Designing a minibinder against a phage-related protein from Lachnospiraceae

A protein surface that mixes charged and nonpolar side chains poses an awkward problem, because covering the nonpolar groups can also take water away from the charges beside them. The target here, a phage-related protein from Lachnospiraceae, presented such a site, mostly helical and rich in lysine. Its partner was a 94-residue minibinder, and each trial compared a variant with the running best from which it was made. All structures, and all judgments of whether binding rose, fell or held, were computed rather than measured.

Target sequence: MIVEFYKLQDGTKPAGLFIKTIEDQKLKAKVIRSVKLLEKFGTSLGEPDSKYLGEGIFELRTIHGNDIARCLYFFTVGDKAIVTNGLIKKTEKTPRNVIETSKKYRNGYERRIKDGRY

Starting binder: QSLRDLMSESKKRRLKSSVRSFLRENAAEAGVDESVLRDLFETILNLEEDEAKSYFKRVEAGFSDNEEDLFFDLLEDLADEFSEADDFFVSFLI

Modelled complex:
Amino acid sequence: MIVEFYKLQDGTKPAGLFIKTIEDQKLKAKVIRSVKLLEKFGTSLGEPDSKYLGEGIFELRTIHGNDIARCLYFFTVGDKAIVTNGLIKKTEKTPRNVIETSKKYRNGYERRIKDGRY
Amino acid sequence: QSLRDLMSESKKRRLKSSVRSFLRENAAEAGVDESVLRDLFETILNLEEDEAKSYFKRVEAGFSDNEEDLFFDLLEDLADEFSEADDFFVSFLI
Repeated sequence: MIVEFYKLQDGTKPAGLFIKTIEDQKLKAKVIRSVKLLEKFGTSLGEPDSKYLGEGIFELRTIHGNDIARCLYFFTVGDKAIVTNGLIKKTEKTPRNVIETSKKYRNGYERRIKDGRY
Repeated sequence: QSLRDLMSESKKRRLKSSVRSFLRENAAEAGVDESVLRDLFETILNLEEDEAKSYFKRVEAGFSDNEEDLFFDLLEDLADEFSEADDFFVSFLI
């Protein structure tokens, strides 16, 4: 499966920037390792590496020490996974505002693809 | 930016030594020919950015599961002293 990082109209990749700015270099490497797992297994990737959050939004989970890095993504009809945003959080539950941001980015992606502007 | 241009000659030598030491300790147990990853890192240090990206993508496409696992183990080993190498490969994977 092809994994892409969602790109805003200004060229910014929110999930890409999240990964690049992870201060713990070992966690950063482990997050990329998790992205490669998503590329390899696609829709077959399951717990503990991936969790379904509802409404077509998935969470790629990477654990290092007491931190959990979370990269939110969705699948397209074209056999792609689009990674929208990420955060580091120690608790099990992904904040609702982060999930809503992922859905907002998906809506933007789908609209721009439909319009031929992506 | 290529690793060729980001690293001093002395840091390149230390990176090569660190990669060789890691592979000497770990490749056989992982069932991996150490030459694949050794040649990847040593070649990348001599290439400009576009050549480095193309070369890495060809090598990566040929990775076995064990070679890929060892590659990421190596990146984790390099993370503290040689973060430039990790960031370089991250840039091609994002």

The first trial put tryptophan in place of Asp73, which reached from the binder's fourth helix to form a salt bridge with the target's Arg33. The mutation left the predicted hold on the target looser. Trp73 found no stable partner, and two neighboring salt bridges also disappeared, from binder Asp69 to target Arg33 and from binder Glu76 to target Lys30. Asp73 therefore seemed to support a network of charges, and it was retained.

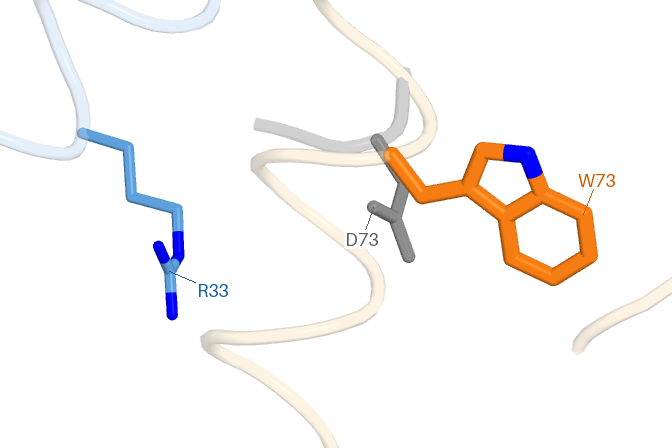
Tryptophan in place of Asp73 near target Arg33, with the old side chain gray, the new one orange and the target residue blue. Throughout, dashed lines are the polar contacts of just the one model drawn; the text follows the consensus of the predictions, so the two can differ.

The second trial combined tryptophan in place of Asp65 with threonine in place of Ile94. Asp65, in the fourth helix, had paired with target Lys40, while the terminal Ile94 had rested against target Phe5, Gly16, Ile19 and Lys20. The variant showed greatly reduced binding in the prediction. Trp65 lay against target Lys40 and Phe41, with no charge to offer the lysine. Thr94 lost touch with target Lys20 but gained a backbone hydrogen bond to target Lys13. The missing salt bridge was a plausible cause, although this trial could not separate the mutations.

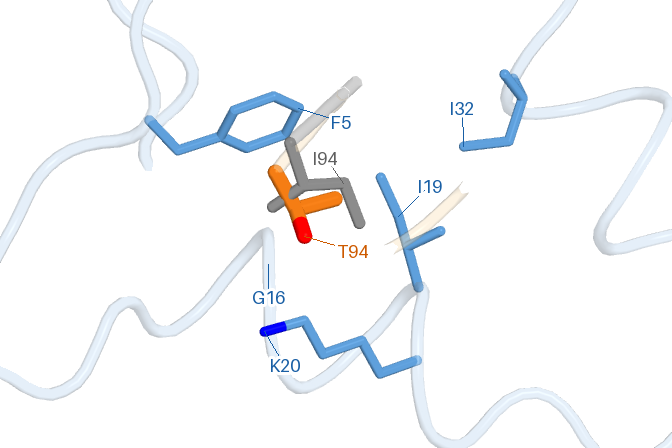
Threonine in place of Ile94, with target Phe5, Gly16, Ile19, Lys20 and Ile32.

Next came aspartate in place of Phe72, whose ring extended from the fourth helix across target Ile32, Arg33 and Lys36. With this mutation, the binder was expected to bind more loosely. Asp72 formed salt bridges with target Arg33 and Lys36, but it no longer covered Ile32, and binder Glu60 lost its own bridge to that lysine. The new charge pairs apparently could not replace a broad nonpolar contact.

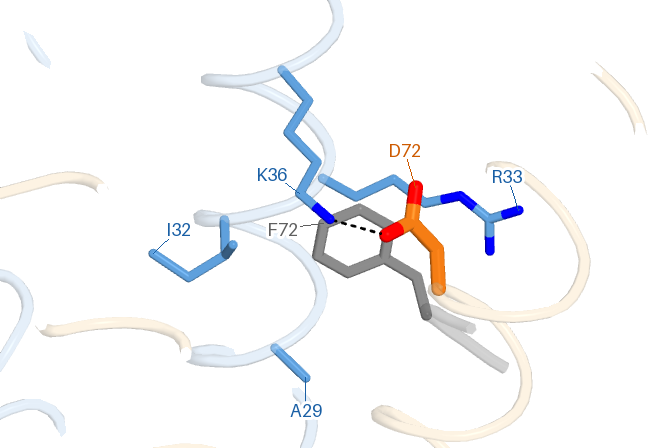
Aspartate in place of Phe72, with target Ala29, Ile32, Arg33 and Lys36.

The fourth trial tested histidine in place of Asp86, a fifth-helix residue that only grazed target Gln25 and Ala29. The computed verdict was a large loss. No reliable bound arrangement emerged, so there were no new contacts to interpret, though the ring may have been too bulky for the space. The starting design remained the running best.

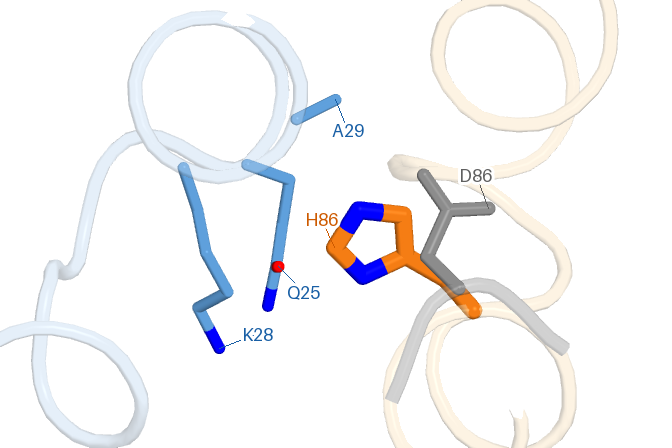
Histidine in place of Asp86, with target Gln25, Lys28 and Ala29.

Proline in place of Ser83 altered a fifth-helix residue that touched target Gln25. This mutation was predicted to make the binder more potent. Pro83 touched the same glutamine, while elsewhere binder Glu76 gained a backbone hydrogen bond to target Lys26, and binder Val90 and Leu93 reached target Ile19 and Val35, respectively. The binder may have settled differently, since the local contact did not explain the gain. This variant became the running best.

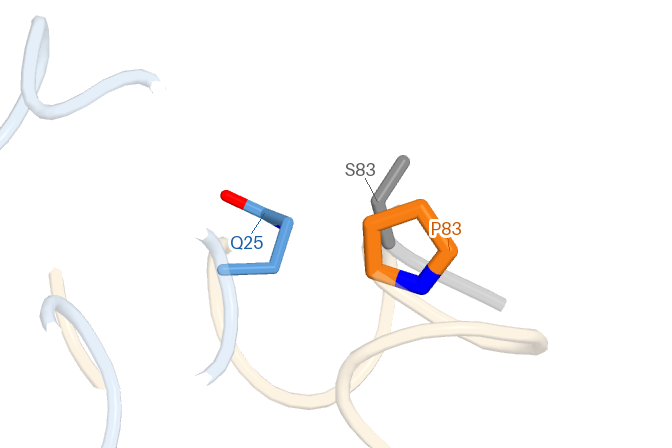
Proline in place of Ser83, with target Gln25.

The sixth trial put arginine in place of Glu76, a fourth-helix residue that formed salt bridges with target Lys30 and Arg33. Modelled engagement with the target faded sharply. The binder could not be placed with confidence, probably because a positive charge now faced the two positive side chains that glutamate had attracted. Glu76 stayed.

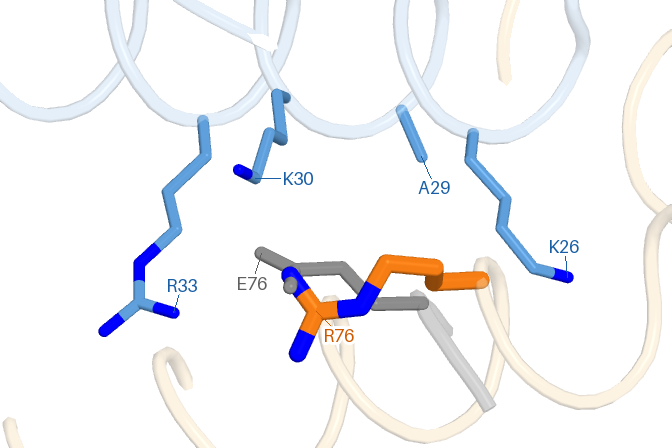
Arginine in place of Glu76, with target Lys26, Ala29, Lys30 and Arg33.

Valine in place of Asp86 followed. In the running best, this aspartate made only glancing contact with target Gln25, Ala29 and Ile32. The mutation left the predicted hold much tighter. Val86 nestled against target Lys28 and Ala29, and binder Asp87 gained a hydrogen bond to target Gln25. A compact nonpolar side chain probably suited the alanine's methyl group and the lysine's hydrocarbon stem better than either aspartate or histidine had. Val86 joined Pro83 in the running best.

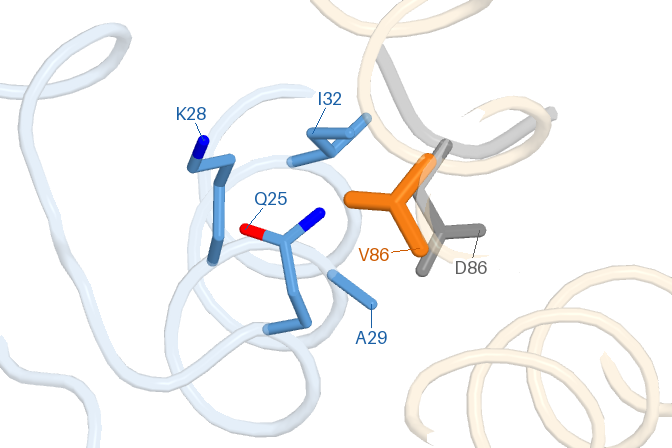
Valine in place of Asp86, with target Gln25, Lys28, Ala29 and Ile32.

The eighth trial put glycine in place of Pro83, which now both touched target Gln25 and shared a backbone hydrogen bond with it. The variant showed essentially unchanged predicted binding. Gly83 kept only the hydrogen bond, and binder Asp80 gained a salt bridge to target Lys26. Because flexible glycine served about as well, rigidity alone was an unlikely explanation for proline's earlier benefit. Pro83 was kept.

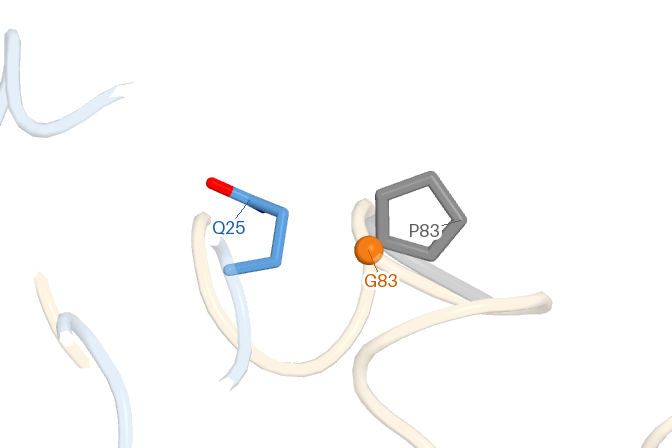
Glycine in place of Pro83, with target Gln25.

Tyrosine in place of Phe72 added a hydroxyl to the ring covering target Ile32, Arg33 and Lys36. With it, the binder was expected to bind much as before. Tyr72 covered the same residues, suggesting that the ring mattered and the hydroxyl added little. The running best did not change.

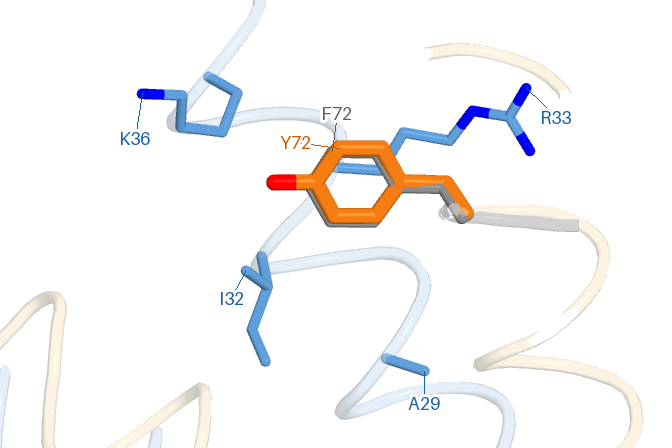
Tyrosine in place of Phe72, with target Ala29, Ile32, Arg33 and Lys36.

The tenth trial tested aspartate in place of Val90, which leaned from the fifth helix onto target Lys28 and Ile32. The computed verdict was a loss. Asp90 remained against the isoleucine but lost contact with the lysine, despite their opposite charges, and binder Ile94 parted from target Lys20. Holding a carboxylate against a nonpolar surface probably cost hydration without any return, and Val90 stayed.

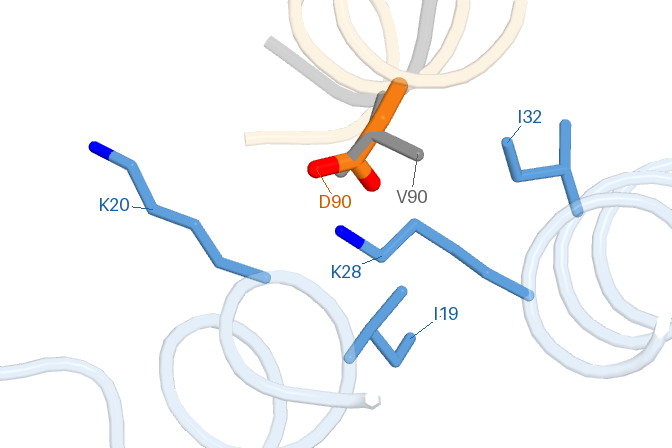
Aspartate in place of Val90, with target Ile19, Lys20, Lys28 and Ile32.

Tryptophan in place of Phe72 was then paired with aspartate in place of Glu76. The phenylalanine had covered target Ile32, Arg33 and Lys36, and the glutamate had bridged target Lys30 and Arg33. Together the mutations were predicted to leave the binder about equally potent. Trp72 kept the ring's partners, while the shorter Asp76 paired with target Lys26 and Lys30, giving up Arg33. Preserving aromatic and acidic character seemed sufficient, although opposing effects could have cancelled. Neither mutation was carried forward.

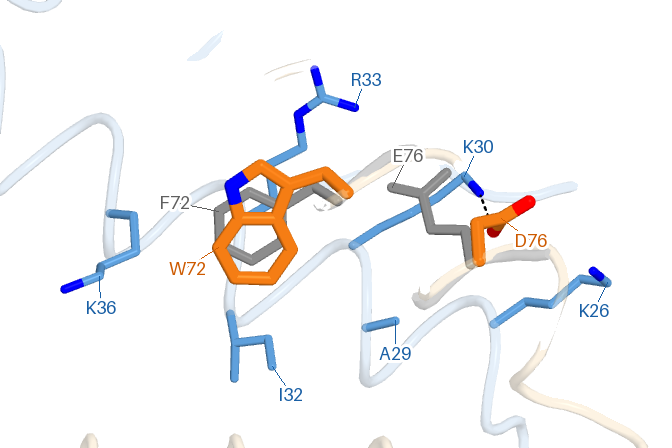
Tryptophan in place of Phe72 and aspartate in place of Glu76, with target Lys26, Ala29, Lys30, Ile32, Arg33 and Lys36.

The twelfth trial put valine in place of Ile94, which contacted target Phe5, Gly16, Ile19 and Lys20 and made a backbone hydrogen bond to target Lys13. Modelled engagement remained roughly steady. Val94 gave up the target's Ile19 and Lys13, suggesting that these contacts at the binder's tip contributed little. Isoleucine was retained.

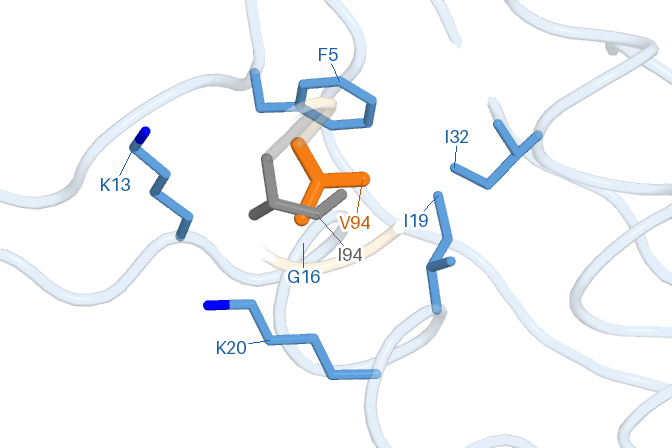
Valine in place of Ile94, with target Phe5, Lys13, Gly16, Ile19, Lys20 and Ile32.

Glutamate in place of Asp77 lengthened a fourth-helix side chain that had no lasting contact with the target. This left the predicted hold about as it was. Glu77 found no partner either, so the extra reach apparently offered nothing, and the running best stood.

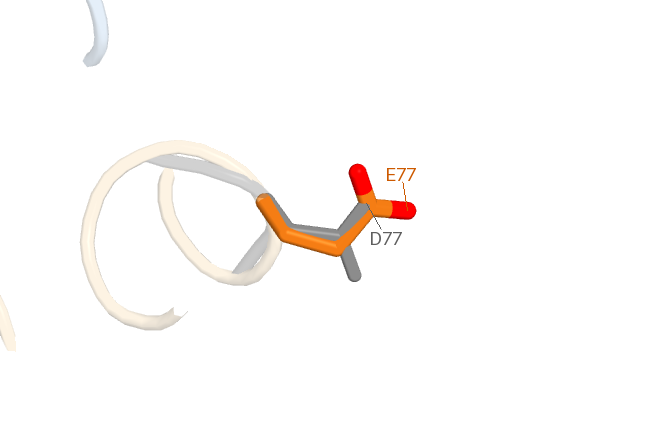
Glutamate in place of Asp77, with no target residue near enough to be drawn.

The fourteenth trial put tryptophan in place of Asp69, a fourth-helix residue that held target Arg33 through a salt bridge and a backbone hydrogen bond. The variant showed reduced predicted binding and was set aside. Trp69 kept the hydrogen bond and lay against the arginine, but the salt bridge was gone. As at binder position 73, a large ring seemed a poor substitute for negative charge.

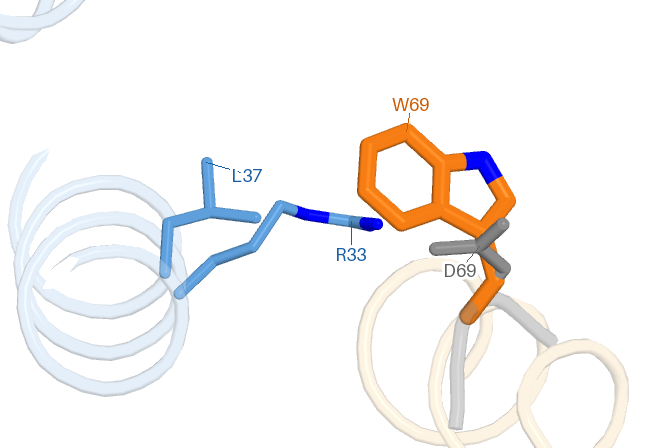
Tryptophan in place of Asp69, with target Arg33 and Leu37.

Phenylalanine in place of Val86 enlarged the side chain resting on target Lys28 and Ala29. With this mutation, the binder was expected to bind far more loosely. Phe86 kept both partners and added target Gln25, but binder Pro83 lost its contacts with that glutamine, and binder Ala79 parted from target Lys26. The ring probably wedged its neighbors away, an interpretation consistent with the histidine result. Val86 stayed.

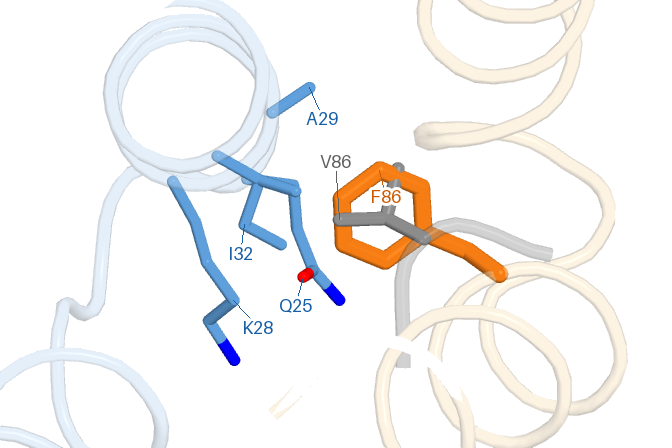
Phenylalanine in place of Val86, with target Gln25, Lys28, Ala29 and Ile32.

The sixteenth trial tested glutamate in place of Ile94, the residue touching target Phe5, Lys13, Gly16, Ile19 and Lys20. The computed verdict was neutral. Glu94 exchanged those contacts for a salt bridge to target Lys20, while binder Leu93 took over target Phe5 and Ile19, and binder Glu68 paired with target Lys40. These adjustments may have compensated for the missing isoleucine. The running best was unchanged.

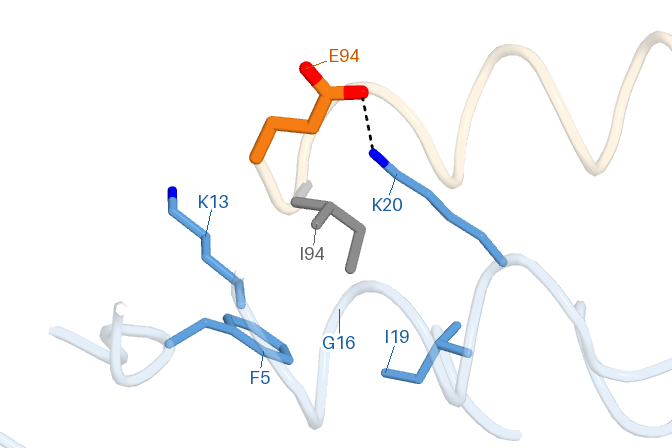
Glutamate in place of Ile94, with target Phe5, Lys13, Gly16, Ile19 and Lys20.

Proline in place of Asp87 came together with tyrosine in place of Leu93, both in the fifth helix. Asp87 had made a hydrogen bond to target Gln25 and a salt bridge to target Lys28, while Leu93 had rested on target Ile32. The pair was predicted to make the binder more potent. Pro87 only brushed the aspartate's former partners, whereas Tyr93 spanned target Ile32 and Lys36. Binder Glu68 and Asp80 gained salt bridges to target Lys36 and Lys26, respectively, as binder Ala79 and Pro83 released target Gln25. The added contacts may have outweighed those lost, but neither mutation could be credited alone. Both were carried forward.

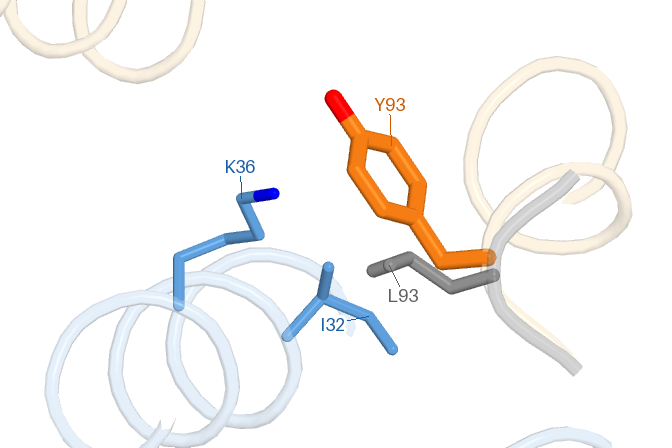
Tyrosine in place of Leu93, with target Ile32 and Lys36.

The best design overall thus carried Pro83, Val86, Pro87 and Tyr93. Its predicted binding was far better than that of the starting design, and its interface was modelled with confidence.

Final binder: QSLRDLMSESKKRRLKSSVRSFLRENAAEAGVDESVLRDLFETILNLEEDEAKSYFKRVEAGFSDNEEDLFFDLLEDLADEFPEAVPFFVSFYI

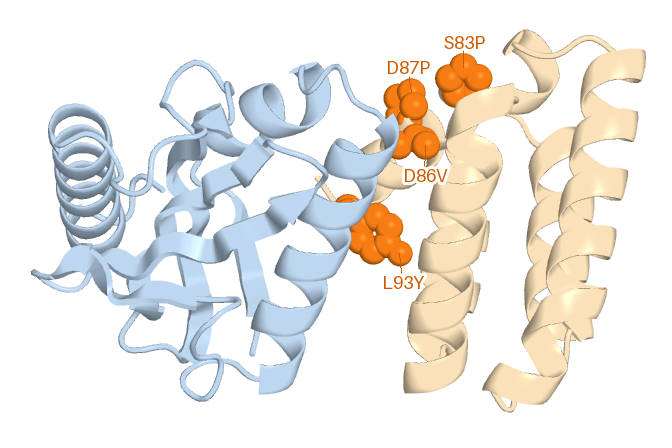
The whole final complex, with the target pale blue, the binder pale orange and the side chains that differ from the start as orange spheres.

Against this target, the predictions favored an acidic helix beside a more nonpolar one. In the binder's fourth helix, they favored negative charge at positions 69, 73 and 76, facing target Arg33 and Lys30, and less certainly at position 65, facing target Lys40. Among these acids, binder position 72 was best served by an aromatic ring over target Ile32, Arg33 and Lys36. In the fifth helix, compact nonpolar valines suited positions 86 and 90, against target Lys28, Ala29 and Ile32. Proline or glycine served at binder position 83, Pro87 and Tyr93 were favored as a pair, and position 94 tolerated both valine and glutamate. The changes to avoid in the binder, by these predictions, were a ring at 86, a positive charge at 76, tryptophan at 69 or 73, and aspartate at 72 or 90, where nearby positive charges on the target were not enough to make an acid worthwhile.